A binder for this site on brain fatty acid binding protein 7b from Characoidei must cover exposed hydrophobic side chains while accommodating the acidic, basic and polar groups around them. Nonpolar surface is favorable to bury, but a charge pulled out of water needs a partner. Here an antibody Fv faces that problem. Every structure below is a model, and every binding outcome is predicted from it rather than measured.

Target sequence: MDALCGSWKMVKSENVDDYLKALGHDDELRQIGNIVKPMITISQDGDTVVVKTETSVKSSESSFILGQELDHTTIDNRNCKSVVYVDEGQLVHVQKWDGNVTTITREVKDGQMIVTLTFEDAVAVCAYDRV

Starting design: VH: EVQLVESGGGLIQPGGSLRLSCAASGFTFSFSWMSWVRQAPGKGLEWVSVIQSTGKTNYADSVKGRFTISRDNSKNTLYLQMNSLRAEDTAVYYCARQLFDFFSYWGQGTLVTVSS VL: DIQMTQSPSSVSASVGDRVTITCRASQGIDAYIAWYQQKPGKAPKLLIYANTILSSGVPSRFSGSGSGTDFTLTISSLQPEDFATYYCQQDYGTPRTTFGPGTKVDIK

Predicted starting complex, target first:
Amino acid sequence: MDALCGSWKMVKSENVDDYLKALGHDDELRQIGNIVKPMITISQDGDTVVVKTETSVKSSESSFILGQELDHTTIDNRNCKSVVYVDEGQLVHVQKWDGNVTTITREVKDGQMIVTLTFEDAVAVCAYDRV
Amino acid sequence: EVQLVESGGGLIQPGGSLRLSCAASGFTFSFSWMSWVRQAPGKGLEWVSVIQSTGKTNYADSVKGRFTISRDNSKNTLYLQMNSLRAEDTAVYYCARQLFDFFSYWGQGTLVTVSS
Amino acid sequence: DIQMTQSPSSVSASVGDRVTITCRASQGIDAYIAWYQQKPGKAPKLLIYANTILSSGVPSRFSGSGSGTDFTLTISSLQPEDFATYYCQQDYGTPRTTFGPGTKVDIK
């Protein structure tokens, strides 16, 4: 967890369009999703993890208590139940909505934060450099 | 193709009620925030109300307590219930898809005239 | 609510002219401003979002600039189809958004 804390800027992404399409997003949202390069700031105080996401079109901040399910409106406007927990050095975020489940994992690999987003057969991978 | 089609406008006396509808297609309605924006004849744009994907609502002060925004995601339809109408509510009412926080698509508008 | 003002309220211009429209917010709004074009009898059309990003299909003669409280829409070479009213919108104070009063661009 400590390695993930700090500010990170996206430098590379793969298959984000496929992931967003699988979630059910239309062409207009997907076009914006393909061009934004978010900055993510992660902080932790005890069992509370705060994730701030900043893009050119919208910013959001969400607080999670590790292991506790809570209501969460995502930056792409989905109304989810979210659970965030640590597993083998990865920060795992599970989002459930309307009978669907998507999983977002965050880990530090070779000095970068690697974010993997999985929904059904779609897998997106995003690399972030520490700022 | 995105389409937003408003209906339900018309002539009503002050104190009356109208319900506007907006039929949406061509985008993921249930993920979208939806707004009503109005324009009085010869005047500028005025935001009226928004309903979030969560169902949470906000209103401009000029309509708060008189107007109720709602949505039916199973029908891809946005509604505006307008009660206690006043002459100053006379306007073209636009249904707008809110993408993030800006209005990417607009309907053609429906005219509401409040006159004795 | 965040108040938006626009200047000028109207401008008369000829085809080929450079037209500049200014929008001012009552507080800092970062880059969270959008611009709309409206022709008589038509719905508004999104031109620019996030201050500088052109909406799909918008000609490159349109551009947005500015920061903080002061923002500018520029039409580099006015075309016959550009005679319209232009509105700015802050989307910083979401969900409570506000529009500027509009700037009418007329034929000289």

Numbering runs sequentially along each chain and follows no antibody scheme. The starting design is the first lead, and each mutant is built on and compared with the current lead.

## Light-chain Tyr49 to tryptophan

Tryptophan in place of light-chain Tyr49 is likely a large setback. This framework tyrosine rests against the target's Ile32 and Val57, whereas the mutant cannot be placed reliably on the target. The larger ring may not fit, and tyrosine stays.

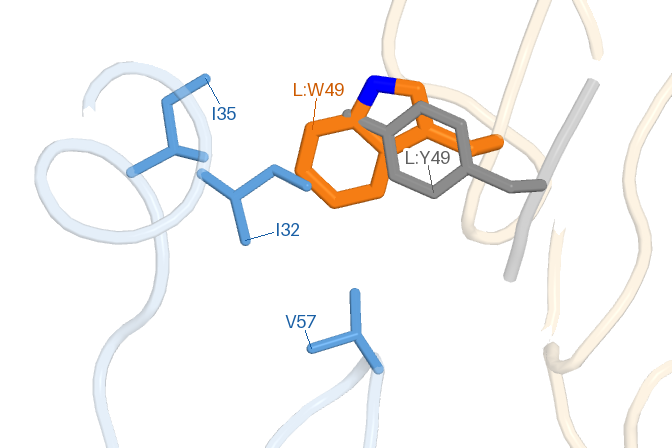
Tryptophan (orange) in place of light-chain Tyr49 (gray), with target Ile32, Ile35 and Val57 (blue). Throughout, dashed lines are the polar contacts of just the one model drawn; some don't hold up in repeat predictions, and the text doesn't count them.

## Heavy-chain Ser53 and light-chain Ser55

Threonine in place of heavy-chain Ser53, with arginine in place of light-chain Ser55, is predicted to render the binder more potent. In CDR-H2, threonine still hydrogen-bonds to target Asn77 and Asn79, though its backbone no longer bonds to Asn79. In CDR-L2, where serine had no stable partner, arginine forms a salt bridge with target Glu28. That charge pair plausibly helps, but neither change is tested alone. Both carry forward.

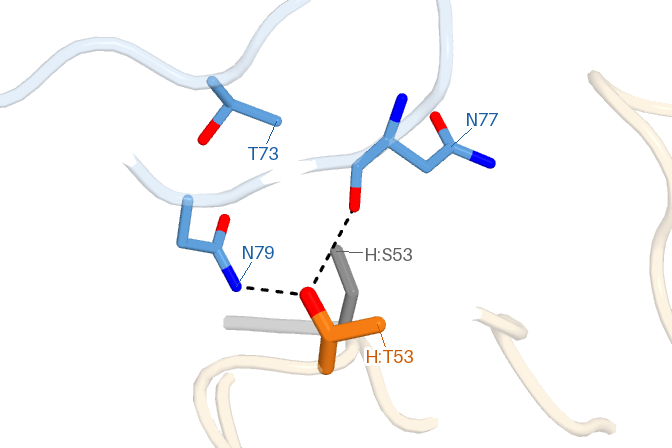
Threonine in place of heavy-chain Ser53, with target Thr73, Asn77 and Asn79.

## Light-chain Tyr49 to glutamate

Applied to the current lead, glutamate in place of light-chain Tyr49 is predicted to be highly detrimental. No trustworthy bound arrangement emerges. An acid probably sits poorly against target Ile32 and Val57, and nearby target Glu28 may repel it. The change is dropped.

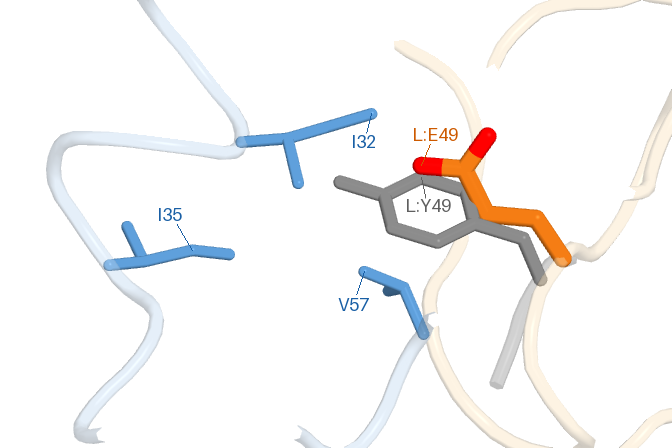
Glutamate in place of light-chain Tyr49, with target Ile32, Ile35 and Val57.

## Light-chain Ser56 to glutamine

With glutamine in place of light-chain Ser56, the interface is expected to become neither stronger nor weaker. The CDR-L2 serine only grazes target Gln31, and the longer glutamine hydrogen-bonds to it. Such a bond may merely replace one with water. Serine stays.

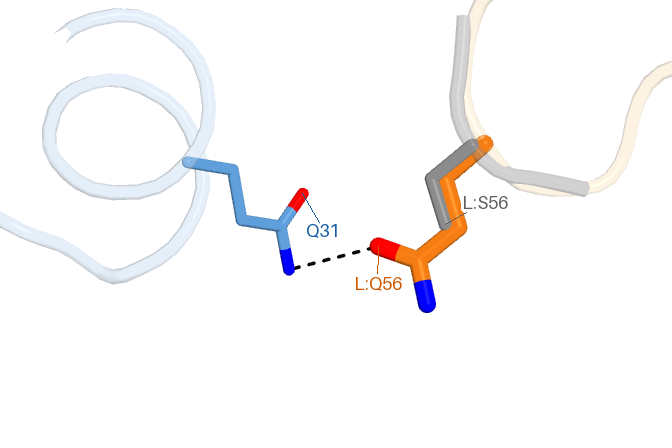
Glutamine in place of light-chain Ser56, with target Gln31.

## Heavy-chain Thr53 to tyrosine

Tyrosine in place of heavy-chain Thr53 is a predicted setback. Threonine's hydrogen bonds to the target's Asn77 backbone and Asn79 give way to packing against Arg78 and a bond to the Asn79 backbone. New light-chain contacts do not compensate, suggesting that this polar stretch suits a compact side chain. Threonine remains.

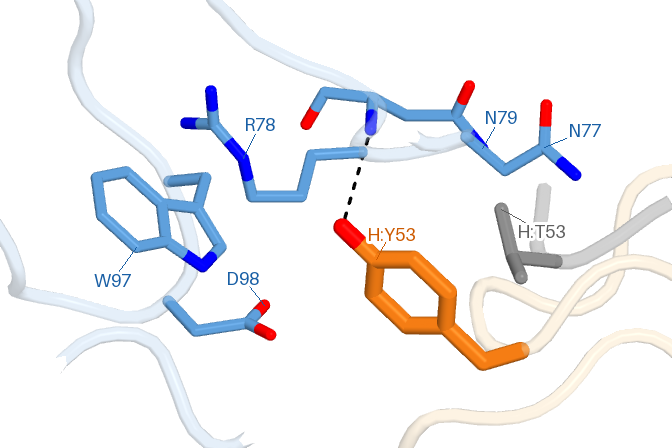
Tyrosine in place of heavy-chain Thr53, with target Asn77, Arg78 and Asn79.

## Heavy-chain Arg97 to glutamine

Glutamine in place of heavy-chain Arg97 renders the modelled binder far less potent. This CDR-H3 arginine forms a salt bridge with target Asp26, which the shorter, neutral glutamine hardly reaches. Heavy-chain Phe102 also loses contact with target Ile32. The charge pair appears important, and arginine is kept.

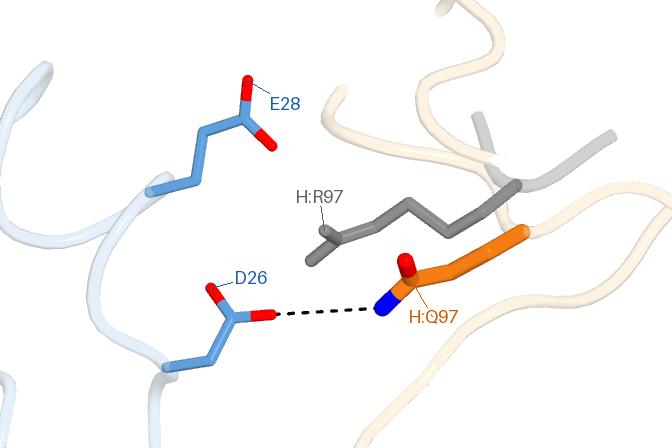
Glutamine in place of heavy-chain Arg97, with target Asp26 and Glu28.

## Heavy-chain Arg97 to asparagine

Asparagine in place of heavy-chain Arg97 is predicted to be detrimental to binding. It makes no lasting target contact, and losses elsewhere include the salt bridge from heavy-chain Asp101 to target Lys58. Both amides give up the pairing with target Asp26, though the contacts do not explain why asparagine costs less. The current lead stands.

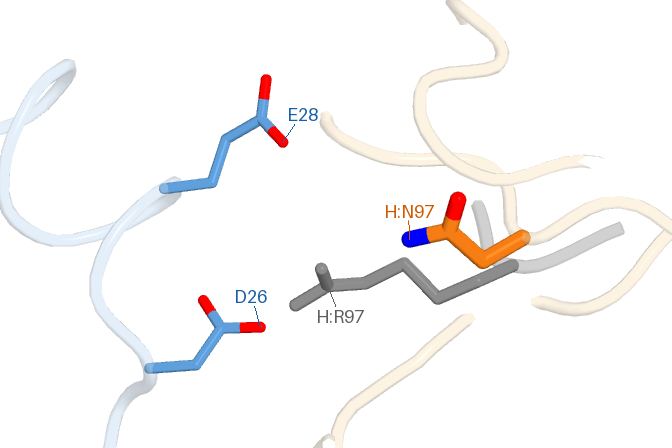
Asparagine in place of heavy-chain Arg97, with target Asp26 and Glu28.

## Heavy-chain Thr54 to asparagine

With asparagine in place of heavy-chain Thr54, the computed interface becomes stronger. This CDR-H2 position still lies against target Asn79 and now hydrogen-bonds to it through its own backbone. Asparagine tolerates backbone shapes that branched threonine disfavors, which may allow the bond. This mutant becomes the current lead.

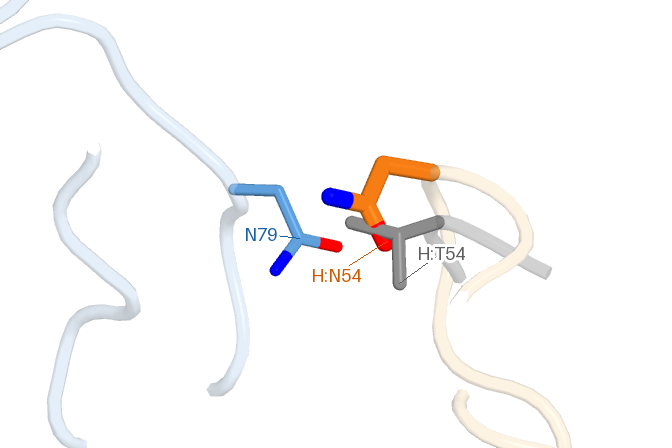
Asparagine in place of heavy-chain Thr54, with target Asn79.

## Heavy-chain Thr28 and Leu99

Methionine in place of heavy-chain Thr28, with aspartate in place of heavy-chain Leu99, is likely a setback. In CDR-H1, methionine loses threonine's hydrogen bond to the backbone of target Gly24. In CDR-H3, leucine covers target Glu28, Leu29 and Ile32, while aspartate retains only Leu29 and brings like charges close. Either change could be responsible, and neither is kept.

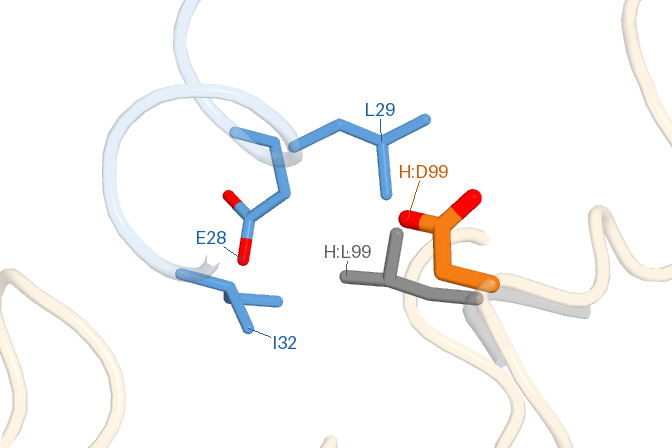
Aspartate in place of heavy-chain Leu99, with target Glu28, Leu29 and Ile32.

## Heavy-chain Phe100 and light-chain Tyr49

Leucine in place of heavy-chain Phe100, with lysine in place of light-chain Tyr49, is expected to render the binder far less potent. Leucine keeps the CDR-H3 ring's packing partners but loses a backbone hydrogen bond to target Asn77. Lysine trades target Val57 for a salt bridge with Glu28 and a hydrogen bond to Gln31. Heavy-chain Asp101 also releases target Lys58. The two effects cannot be separated, and both changes are dropped.

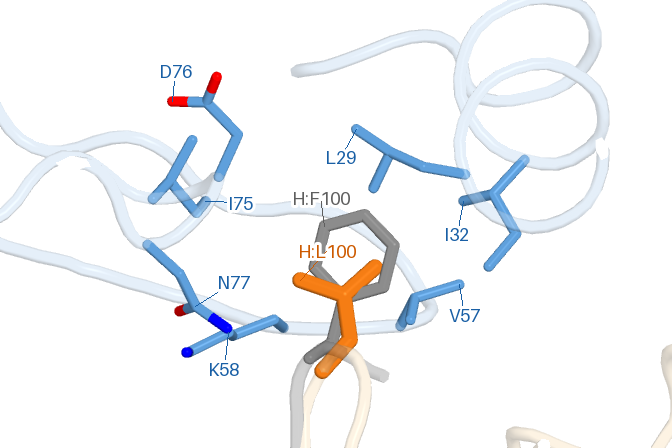
Leucine in place of heavy-chain Phe100, with target Leu29, Ile32, Val57, Lys58 and Asn77.

## Light-chain Thr94 to serine

Applied to this binder, serine in place of light-chain Thr94 is predicted to be beneficial. The CDR-L3 threonine has no consistent target contact, and serine only brushes target Lys58. Heavy-chain contacts shift, with gains at Phe27 and Phe31 and losses at Trp33, Thr53 and Asn54, leaving no clear explanation. Serine joins the current lead.

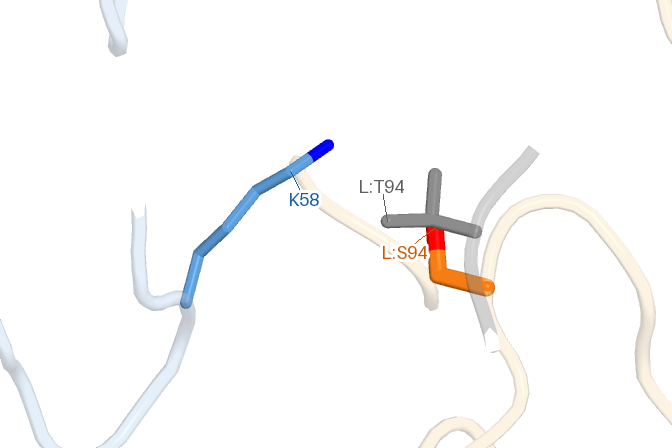
Serine in place of light-chain Thr94, with target Lys58.

## Heavy-chain Thr53 and Asp101

With histidine in place of heavy-chain Thr53 and tyrosine in place of heavy-chain Asp101, the modelled interface becomes much weaker. Histidine still bonds to target Asn77 and Asn79. In CDR-H3, tyrosine exchanges the salt bridge with target Lys58 for contact with Val57, which heavy-chain Phe102 loses. The missing charge pair is a plausible but unisolated cause. Neither change carries forward.

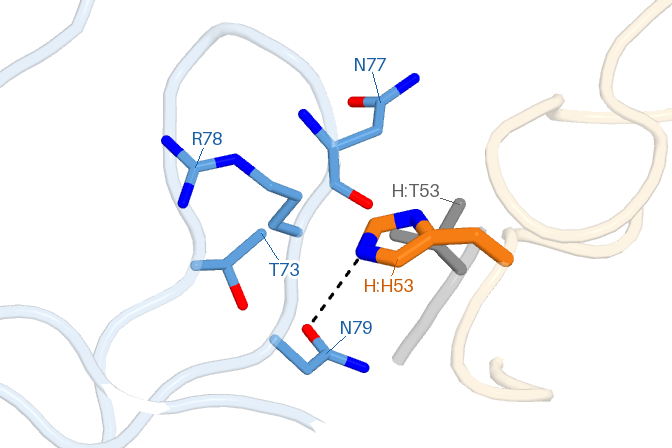
Histidine in place of heavy-chain Thr53, with target Thr73, Asn77, Arg78 and Asn79.

## Light-chain Tyr49 to leucine

Leucine in place of light-chain Tyr49 is a predicted setback. Tyrosine spans target Ile32 and Val57, while leucine reaches only Ile32, and several heavy-chain contacts rearrange. Hydrophobicity alone seems insufficient here, perhaps because reach also matters. Tyrosine is retained.

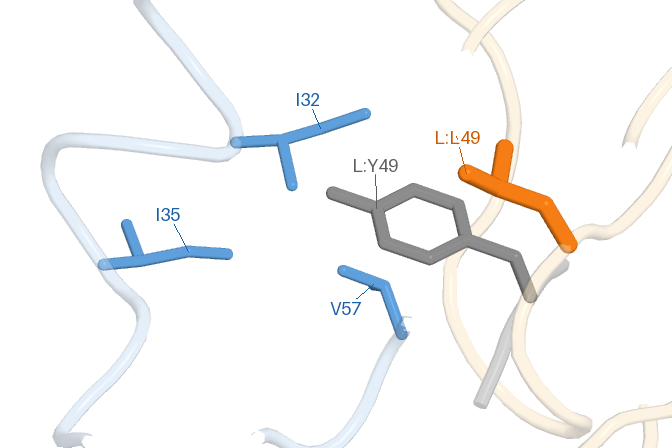
Leucine in place of light-chain Tyr49, with target Ile32, Ile35 and Val57.

## Heavy-chain Phe100 to proline

Proline in place of heavy-chain Phe100 is predicted to render the binder far less potent. It keeps target Val57 and Lys58 but loses Leu29 and Ile32, and its heavy-chain neighbors Leu99 and Asp101 shed contacts too. Proline probably both removes nonpolar surface and distorts the loop. Phenylalanine stays.

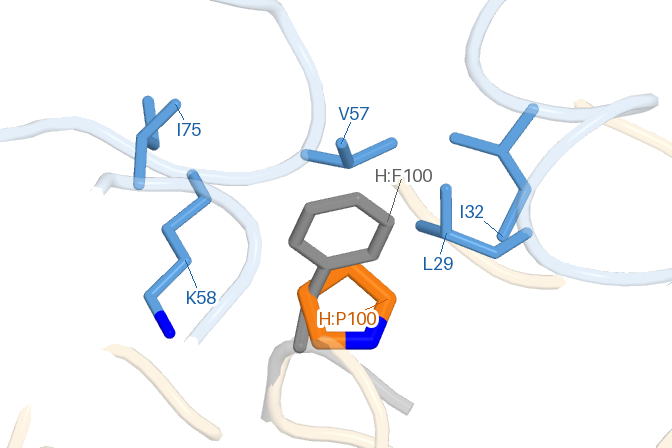
Proline in place of heavy-chain Phe100, with target Leu29, Ile32, Val57 and Lys58.

## Heavy-chain Trp33 to aspartate

Applied to the current lead, aspartate in place of heavy-chain Trp33 is predicted to benefit binding. Both CDR-H1 residues hydrogen-bond to target Asn77, so contacts alone do not explain the gain. A small acid may better suit the polar surroundings near target Lys58. The change is adopted.

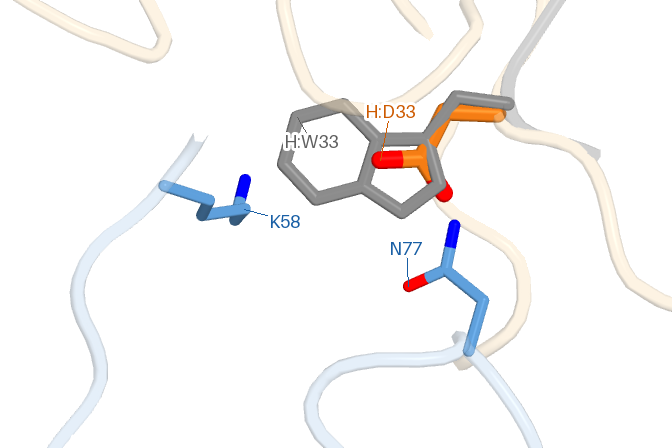
Aspartate in place of heavy-chain Trp33, with target Lys58 and Asn77.

## Heavy-chain Phe31 and light-chain Tyr49

With leucine in place of heavy-chain Phe31 and arginine in place of light-chain Tyr49, the interface is expected to stay about as strong. In CDR-H1, leucine retains target His25, Asn77 and Arg78 but loses Gly24. Arginine keeps target Ile32 and trades Val57 for a salt bridge with Glu28, while heavy-chain Asp101 loses its bridge to target Lys58. Gains and losses may cancel, and the current lead is unchanged.

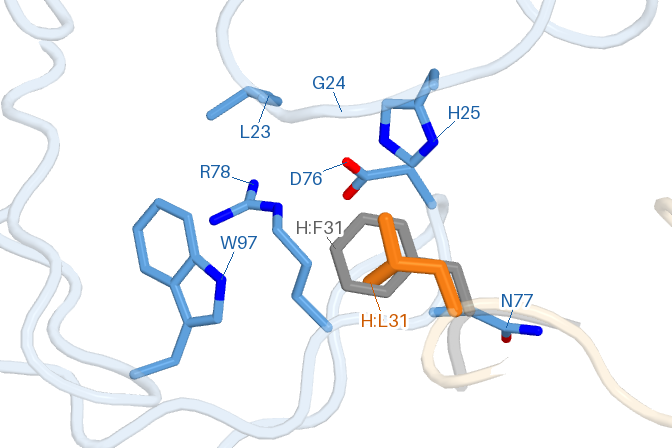
Leucine in place of heavy-chain Phe31, with target Gly24, His25, Asn77 and Arg78.

## What the predictions favor

The best design combines heavy-chain Asp33, Thr53 and Asn54 with light-chain Arg55 and Ser94. It is predicted to bind far better than the start, through a confidently modelled interface.

Final design: VH: EVQLVESGGGLIQPGGSLRLSCAASGFTFSFSDMSWVRQAPGKGLEWVSVIQTNGKTNYADSVKGRFTISRDNSKNTLYLQMNSLRAEDTAVYYCARQLFDFFSYWGQGTLVTVSS VL: DIQMTQSPSSVSASVGDRVTITCRASQGIDAYIAWYQQKPGKAPKLLIYANTILRSGVPSRFSGSGSGTDFTLTISSLQPEDFATYYCQQDYGSPRTTFGPGTKVDIK

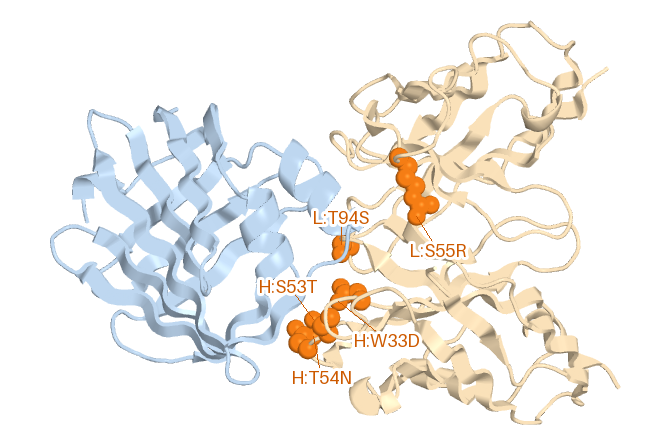
The final complex, with the target pale blue, the binder pale orange and side chains that differ from the start as orange spheres.

The predictions favor a hydrophobic center, with heavy-chain Leu99, Phe100 and Phe102 and light-chain Tyr49 together covering target Leu29, Ile32 and Val57. Around it they favor complementary charges: heavy-chain Arg97 for target Asp26, light-chain Arg55 for target Glu28, and heavy-chain Asp101 for target Lys58. Near target Asn77 and Asn79, compact polar residues at heavy-chain positions 33, 53 and 54 fare best.

The models argue against neutral amides at heavy-chain position 97, proline at heavy-chain 100 and bulky rings at heavy-chain 53. At light-chain 49 they disfavor tryptophan, glutamate and leucine, while arginine is tolerated in the one pairing tried. Overall, they favor adding polar partners at the rim while keeping the central packing and existing salt bridges intact.